Engineer: The surface this nanobody covers is a mostly helical face, with an adjoining strand, on a bacterial RelE/StbE family addiction module toxin.

The target sequence is: MDSFDVIISPKALSQLNDYIDYLQYTLLNDQAAYNVWQDALETREQLSKVAGSLKFCAHPQLKKNGYRAIHFMRHRYLMLYRVEGTTAYVDAVYHQLQDYENTFADELKH

The starting nanobody is: QVQLVETGGGLVQPGGSLRLSCTASGFSIRFADATWYRQAPGKQRELVAVIRARDGSTNYTDSVRGRFTISRDNTKNMVYLQMNSLKPEDTAVYYCNVELVDSWGQGTQVTVSS

Modelled complex:
């Protein structure tokens, strides 16, 4: 069974940290912040097993560049990632209610 | 930017002590388990000590147990390694790592010799 190395980009980690900081320091909910961090670890582990089998994003720019999404196991976040060889590169983290495909596609055009 | 920087290394006599620091920036280490590794010349990087975020519990490789103490200060976003009773075999570059950070810092050199 093949598995993928998973590389979390500095941008993706910073986005995750911002979501966790909001829960912890604005909503003052340490347990929710901890649970999201734990879910990120579990989601990374699941991604290492399934990175090649999830479908591409719908947005044409993201699909052209090979981006897919994996949703967190128990929270409404997701990782946007691409596969190169046996490595999955997680390039962003968003809340699933955001317009994340358009937002990320605009960042790629830069 | 997400970054880890190791400091506190140096030259010390056998039996001496050093305290290493790992400063994290660009994210909070509050929920991340942290690990010190070391790499001696010509050898592979080896695990030295782990500290869990959840309950602060620690574990050590056998060759340092009782001599080294890993600790953390979440308010300063730092991880430490207190190294006592140093031996020449502890000579290495020491690296810290925390969960989800996939890059290594430059490390900090520890040299134990007479």
């Amino acid at each position: 069974m093949d598995s993928f190395d998973v590389i979390i980009s500095p941008k993706a980690l910073s986005q995750l940290n911002d979501y966790i900081d909001y829960l912890q320091y604005t909503l003052l909910n340490d347990q929710a912040a901890y649970n999201v961090w734990q879910d990120a670890l579990e989601t990374r582990e699941q991604l290492s097993k399934v990175a090649g089998s999830l479908k591409f994003c719908a947005h044409p720019q993201l699909k052209k560049n090979g981006y897919r999404a994996i949703h967190f196991m128990r929270h409404r976040y997701l990782m946007l990632y691409r596969v190169e060889g046996t490595t999955a590169y997680v390039d962003a983290v968003y809340h699933q209610l955001q317009d994340y495909e358009n937002t990320f596609a605009d960042e790629l055009k830069h | 930017q997400v970054q880890l920087v190791e400091t506190g290394g140096g030259l010390v006599q056998p039996g001496g002590s050093l305290r290493l620091s790992c400063t994290a920036s660009g994210f909070s280490i509050r929920f991340a388990d942290a690990t010190w590794y070391r790499q001696a010349p010509g050898k592979q990087r080896e695990l030295v000590a782990v500290i869990r975020a959840r309950d602060g519990s620690t574990n050590y490789t056998d060759s340092v147990r009782g001599r080294f103490t890993i600790s953390r200060d979440n308010t300063k976003n730092m991880v430490y390694l207190q190294m006592n009773s140093l031996k020449p075999e502890d000579t290495a570059v020491y690296y810290c790592n925390v969960e989800l950070v996939d890059s290594w810092g430059q490390g900090t050199q520890v040299t134990v010799s007479s």

How do they meet?

Analyst: The structures and every effect on binding are computational judgments from a prediction model, not measurements. Numbering is sequential along each chain, with no antibody scheme. The binder's CDR1 lies across the helices around target N17 and W37, while CDR3 covers target L13, W37 and L41 and reaches the strand at I8.

Engineer: With that as the template, what do S28G and E99G do together?

Analyst: Binder S28 hydrogen-bonds through its backbone to target N17, and E99 in CDR3 hydrogen-bonds to target W37 and rests against L41. Predicted binding is much weaker, and the model cannot place the binder reliably. Lost side-chain contacts or floppier loops could be responsible, but the substitutions cannot be separated.

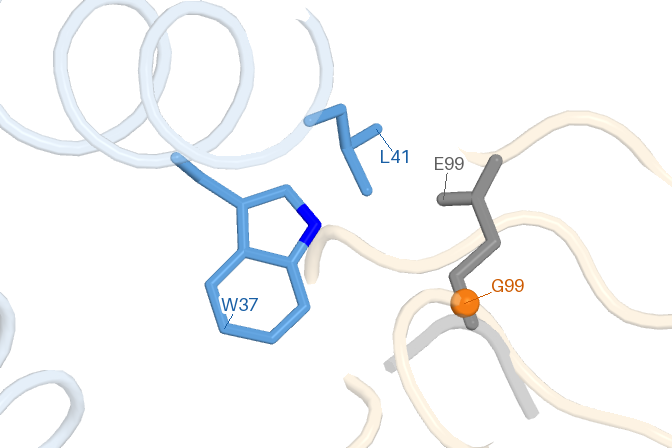
E99G is shown by target W37 and L41, with the old side chain gray, the new one orange and target residues blue. In every panel, a dashed line is a polar contact in that particular model; the text counts only contacts that most of the models share.

Engineer: What about F31H in CDR1?

Analyst: F31 nestles among target I20, Q24, A33, Y34 and W37, with a backbone hydrogen bond to W37. Predicted binding is essentially unchanged, so the template stays. Histidine keeps most of this and hydrogen-bonds to Q24 but leaves I20, while binder L100 loses target R44. The polar gain may offset the lost packing.

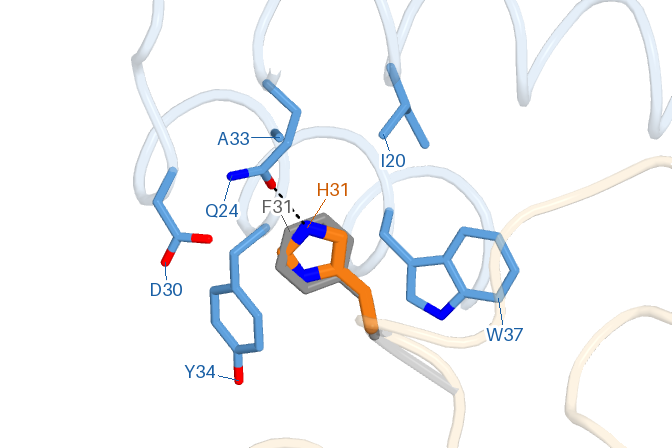
F31H is shown among target I20, Q24, D30, A33, Y34 and W37.

Engineer: And F31I?

Analyst: This replaces the same ring beside target Y34 and W37. The design is far less likely to bind, by the model, and has no dependable pose. A branched side chain probably fits this surface less well than a flat ring.

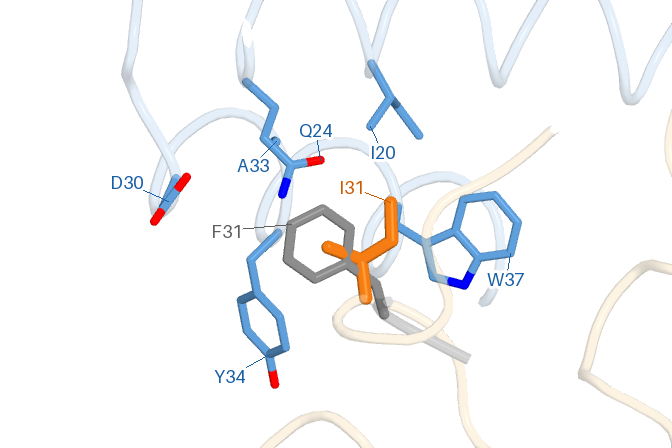
F31I is shown among target I20, Q24, D30, A33, Y34 and W37.

Engineer: How does V101I fare?

Analyst: V101 in CDR3 leans on target L13. Predicted affinity is lower, and the binder's placement becomes uncertain. There may be little room for an extra methyl group.

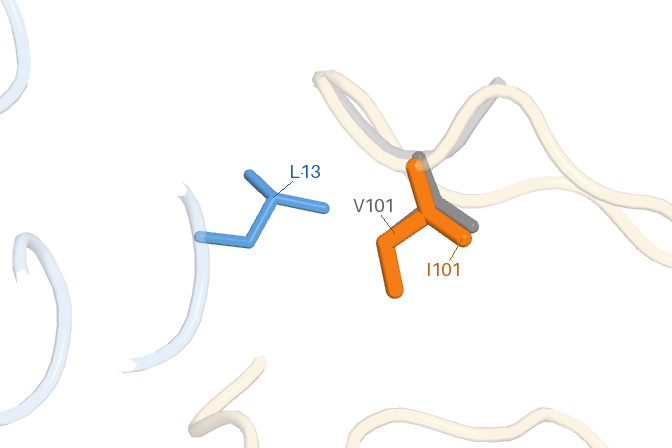
V101I is shown beside target L13.

Engineer: And next door, L100I?

Analyst: L100 sits among target L13, W37, L41 and R44. Predicted binding is sharply reduced, with no reliable arrangement of the pair. Isoleucine is just as large and hydrophobic but branches nearer the backbone, which suggests that shape matters in this pocket.

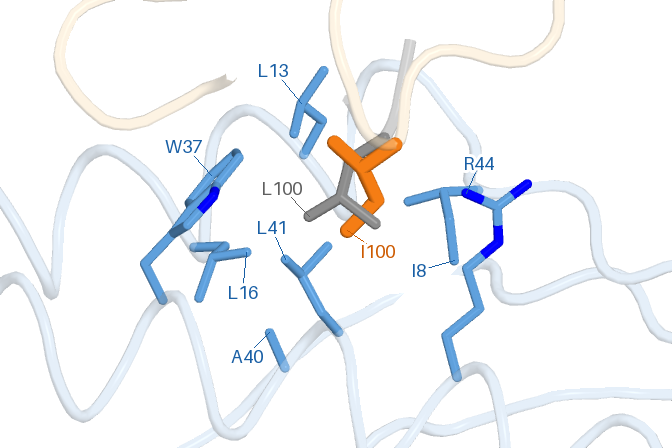
L100I is shown with target I8, L13, L16, W37, A40, L41 and R44.

Engineer: What happens with A32P plus R54Y?

Analyst: A32 in CDR1 contacts target W37, and R54 in CDR2 only grazes target Y34. The design is predicted to bind worse, and its pose is unresolved. Proline might distort CDR1, or tyrosine might fit poorly.

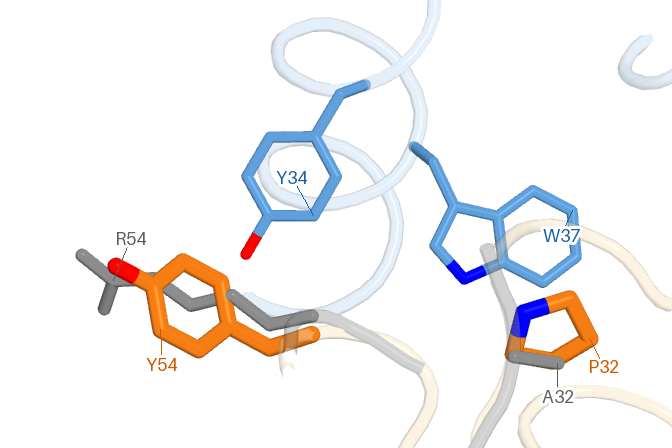
A32P and R54Y are shown with target Y34 and W37.

Engineer: And R54M with D102S?

Analyst: R54 again just brushes target Y34. D102 in CDR3 lies against target I7, hydrogen-bonds to the I8 backbone and forms a salt bridge with R44. Predicted binding is improved, and this becomes the template. M54 now packs against Y34, while S102 gives up the salt bridge, keeps the strand contacts and adds packing with I8. Flexible methionine may suit the aromatic ring and small serine the strand, though neither can be credited alone.

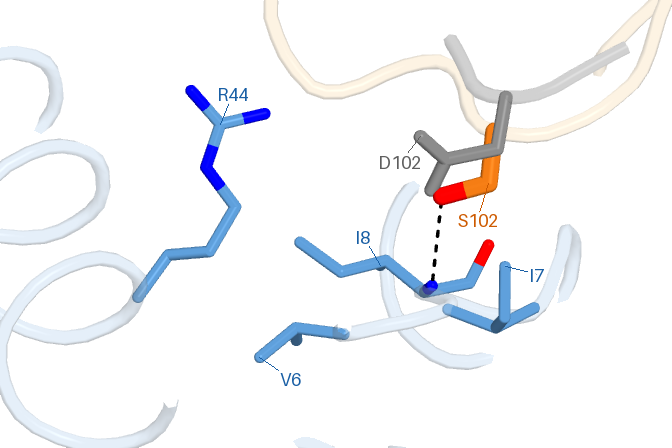
D102S is shown with target V6, I7, I8 and R44.

Engineer: What does F31H do on this template?

Analyst: Here F31 touches target I20, A33, Y34 and W37. Predicted affinity is higher, so H31 is carried forward. It keeps I20, W37 and the backbone bond, meets target N17 and hydrogen-bonds to D21. Binder R30 gains target N17 and binder E99 gains W37, while binder V2 loses target L13 and S14, and binder F27 loses N17. A polar ring seems to suit this border between hydrophobic and polar surface. The same substitution is neutral on the starting design, so its value apparently depends on its surroundings.

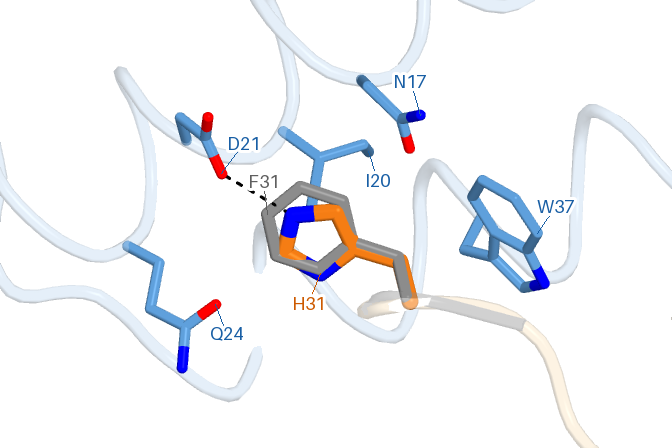
F31H is shown with target N17, I20, D21, Q24 and W37, the old binder laid onto the new pose.

Engineer: What about M54I?

Analyst: M54 rests on target Y34. Predicted binding is much weaker. Isoleucine still touches Y34, so the contacts do not explain the drop.

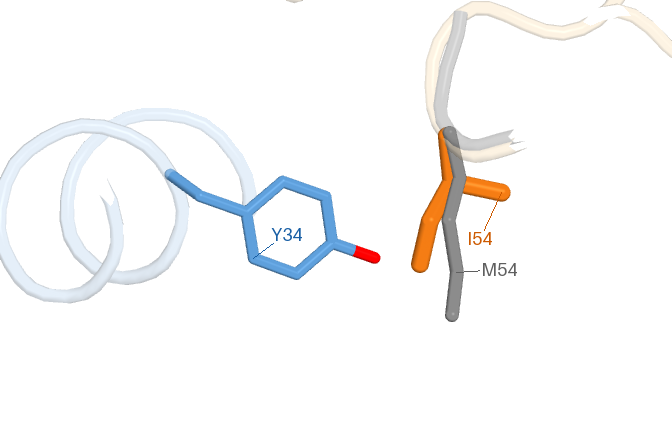
M54I is shown by target Y34, the old binder laid onto the new pose.

Engineer: And L100P?

Analyst: L100 now fills the space between target I8, L13, W37, A40, L41 and R44. By the model, this design is far less likely to bind, and no trustworthy pose emerges. Proline probably underfills the pocket and constrains the CDR3 backbone.

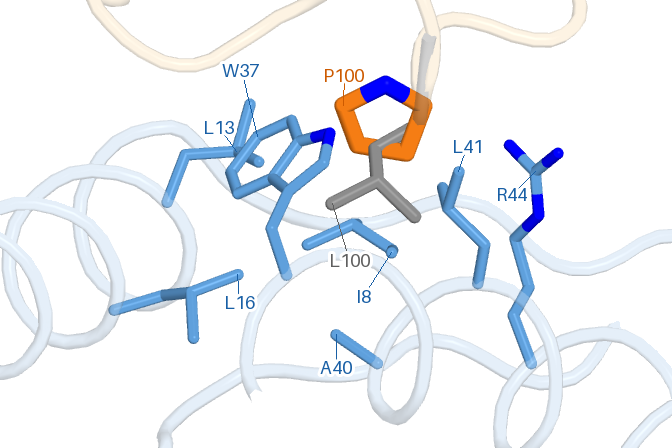
L100P is shown with target I8, L13, L16, W37, A40, L41 and R44.

Engineer: What does G26E do?

Analyst: G26 in CDR1 hardly reaches target P10. Predicted binding is stronger, and E26 joins the template. It lies against P10, and binder Q1 in the framework picks up target I7. No salt bridge appears, so the benefit plausibly comes from packing by glutamate's carbon chain.

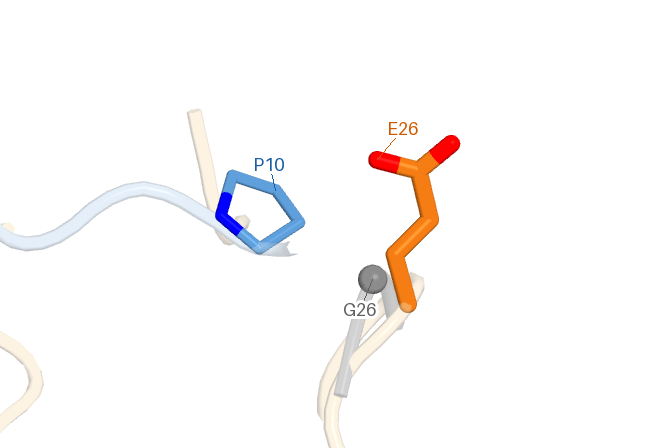
G26E is shown beside target P10.

Engineer: How about R52L in CDR2?

Analyst: R52 hydrogen-bonds to target Y34. Predicted binding is reduced. Leucine makes no consistent contact with the target, presumably because its side chain is shorter and cannot hydrogen-bond.

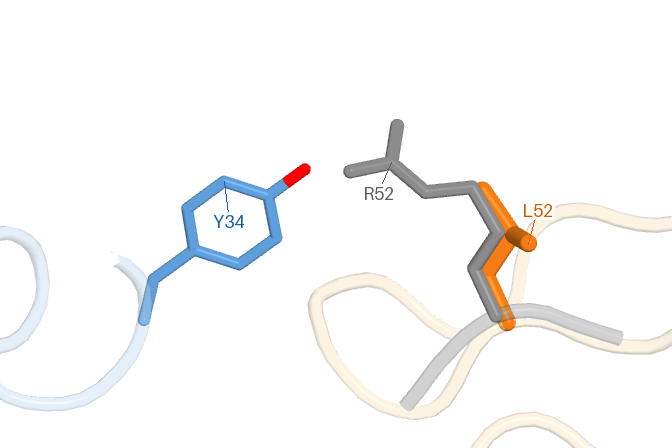
R52L is shown with target Y34.

Engineer: And F27R?

Analyst: F27 in CDR1 covers target L13 and W37. Predicted affinity is much lower. Arginine instead forms a salt bridge with target D18, while binder E26 loses target P10 and binder R30 and H31 lose target N17. The charge pair seems a poor exchange for hydrophobic packing that may seat the whole loop.

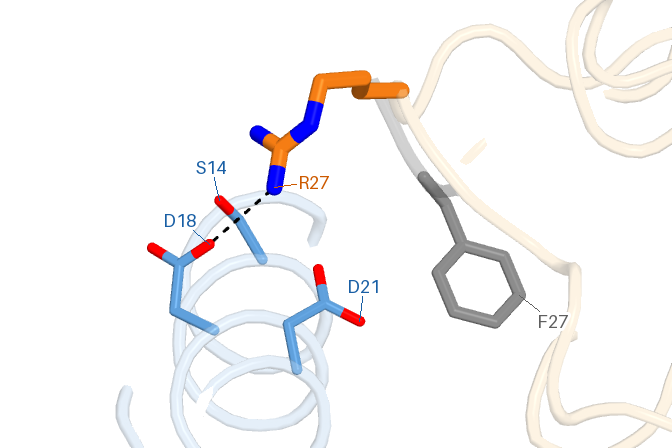
F27R is shown with target S14, D18 and D21, the old binder laid onto the new pose.

Engineer: What comes of R30Y with L100F?

Analyst: R30 in CDR1 lies along target N17 and forms a salt bridge with D21, and L100 occupies its pocket by target L13 and W37. The design is predicted to bind far worse, with no settled placement. Either the lost charge or the added bulk could be the cause.

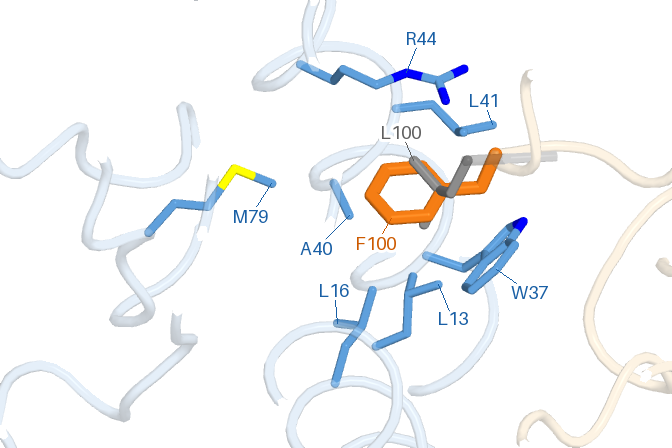
L100F is shown with target L13, L16, W37, A40, L41, R44 and M79.

Engineer: And L100F paired with A32G?

Analyst: A32 touches target W37, which also lines the pocket holding L100. Predicted binding is greatly reduced. F100 keeps the pocket contacts, adds target L16 and M79 and makes a backbone hydrogen bond to R44, which binder S102 also bonds. However, G32 only skims W37, and binder E26, R30 and R52 lose target P10, N17 and Y34, respectively. The larger ring may shift the binder, or glycine may loosen CDR1. More contacts in one pocket need not make a better interface.

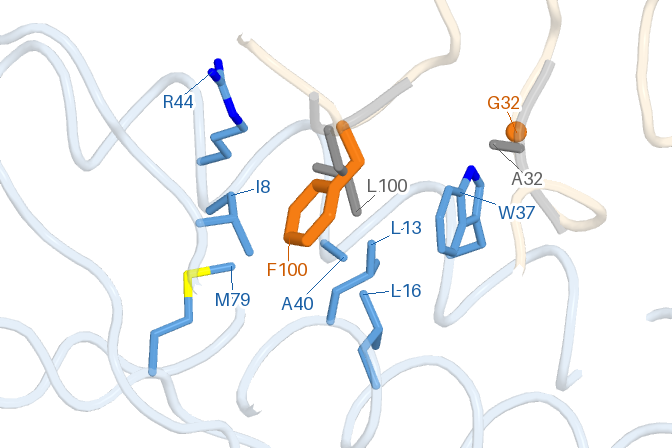
L100F and A32G are shown with target I8, L13, L16, W37, A40, R44 and M79.

Engineer: What about S28N?

Analyst: S28 hydrogen-bonds to target N17 through its backbone. Predicted binding is about the same, and the template keeps serine. Asparagine makes the same bond, probably because it does not rely on the side chain.

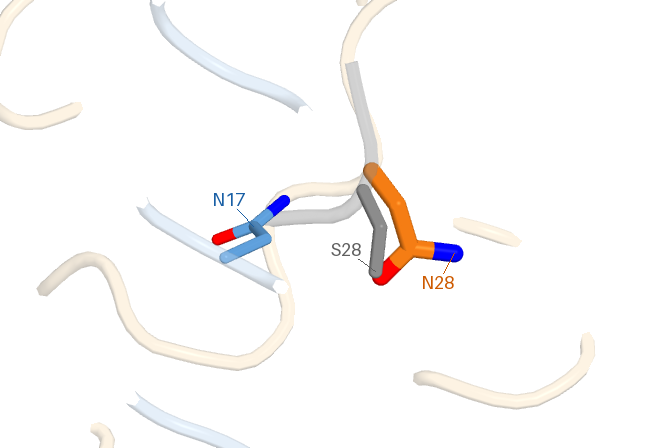
S28N is shown beside target N17.

Engineer: And E26G with S102Y?

Analyst: E26 contacts target P10, and in this template S102 hydrogen-bonds to the backbone of target V6. Predicted binding is far weaker. Y102 trades that bond for one to target D5 and packs against D5 and I7. G26 scarcely meets P10, binder Q1 loses I7, and binder R30 gains a salt bridge with target D18. Undoing the helpful G26E likely contributes, and tyrosine may be too bulky beside the strand, but its share is unknown.

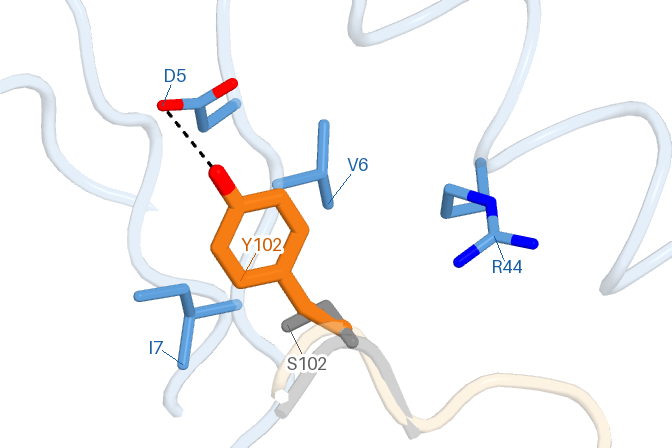
S102Y is shown with target D5, V6, I7 and R44.

Engineer: What does R30Y do alone?

Analyst: It replaces the arginine that touches target N17 and pairs with D21. Predicted affinity is much lower, and the model finds no convincing pose. A positive side chain probably matters beside this acidic patch. This substitution could by itself account for the result of R30Y with L100F.

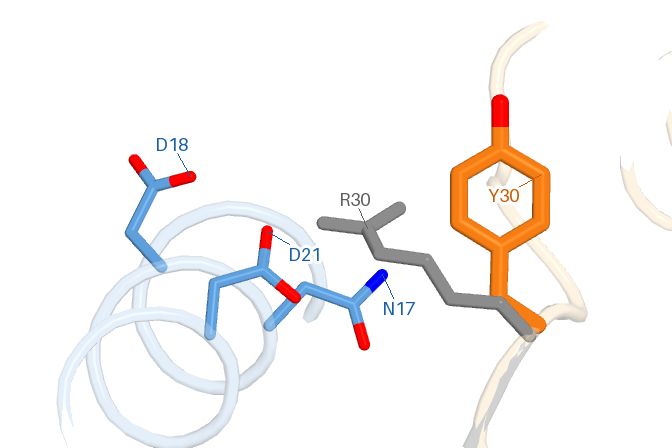
R30Y is shown with target N17, D18 and D21, the variant laid onto the earlier design's pose.

Engineer: Which design is best overall?

Analyst: The template carrying G26E, F31H, R54M and D102S is predicted to bind far better than the start, with a confidently modelled interface.

Its sequence is: QVQLVETGGGLVQPGGSLRLSCTASEFSIRHADATWYRQAPGKQRELVAVIRAMDGSTNYTDSVRGRFTISRDNTKNMVYLQMNSLKPEDTAVYYCNVELVSSWGQGTQVTVSS

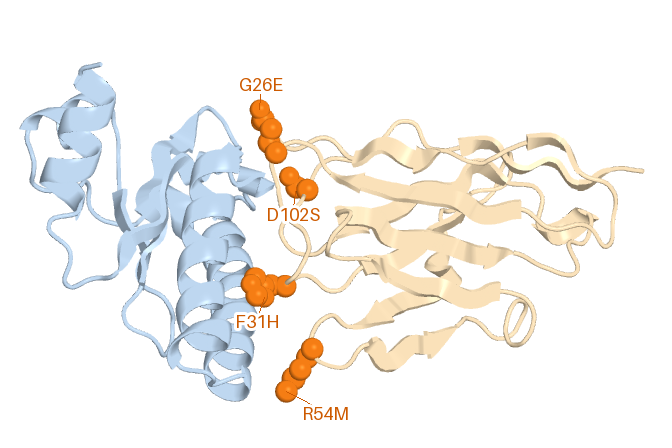
The whole final complex is shown with the target pale blue, the binder pale orange and side chains that differ from the start as orange spheres.

Engineer: So what does this target want from a binder?

Analyst: The predictions favor close hydrophobic cover of target L13 and W37, with leucine at binder position 100 and phenylalanine at 27, supported by A32 and E99 against W37. Toward target N17 and D21, they favor a positive side chain at 30 and a flat ring at 31, preferably histidine once M54 and S102 are present. Position 28 contributes its backbone and accepts serine or asparagine. At the edges, they favor glutamate at 26 against target P10, and a long hydrogen-bond donor at 52 and methionine at 54 against target Y34. Serine at 102 fits the target strand, though its own effect is not isolated.

They argue against isoleucine at binder positions 31, 54, 100 or 101, proline at 100, trading the ring at 27 for a charge, and swapping the arginines at 30 and 52 for uncharged, hydrophobic side chains. Glycine at 28, 32 or 99, proline at 32 and aromatic bulk at 54, 100 or 102 also look unfavorable, but that evidence comes only from paired substitutions.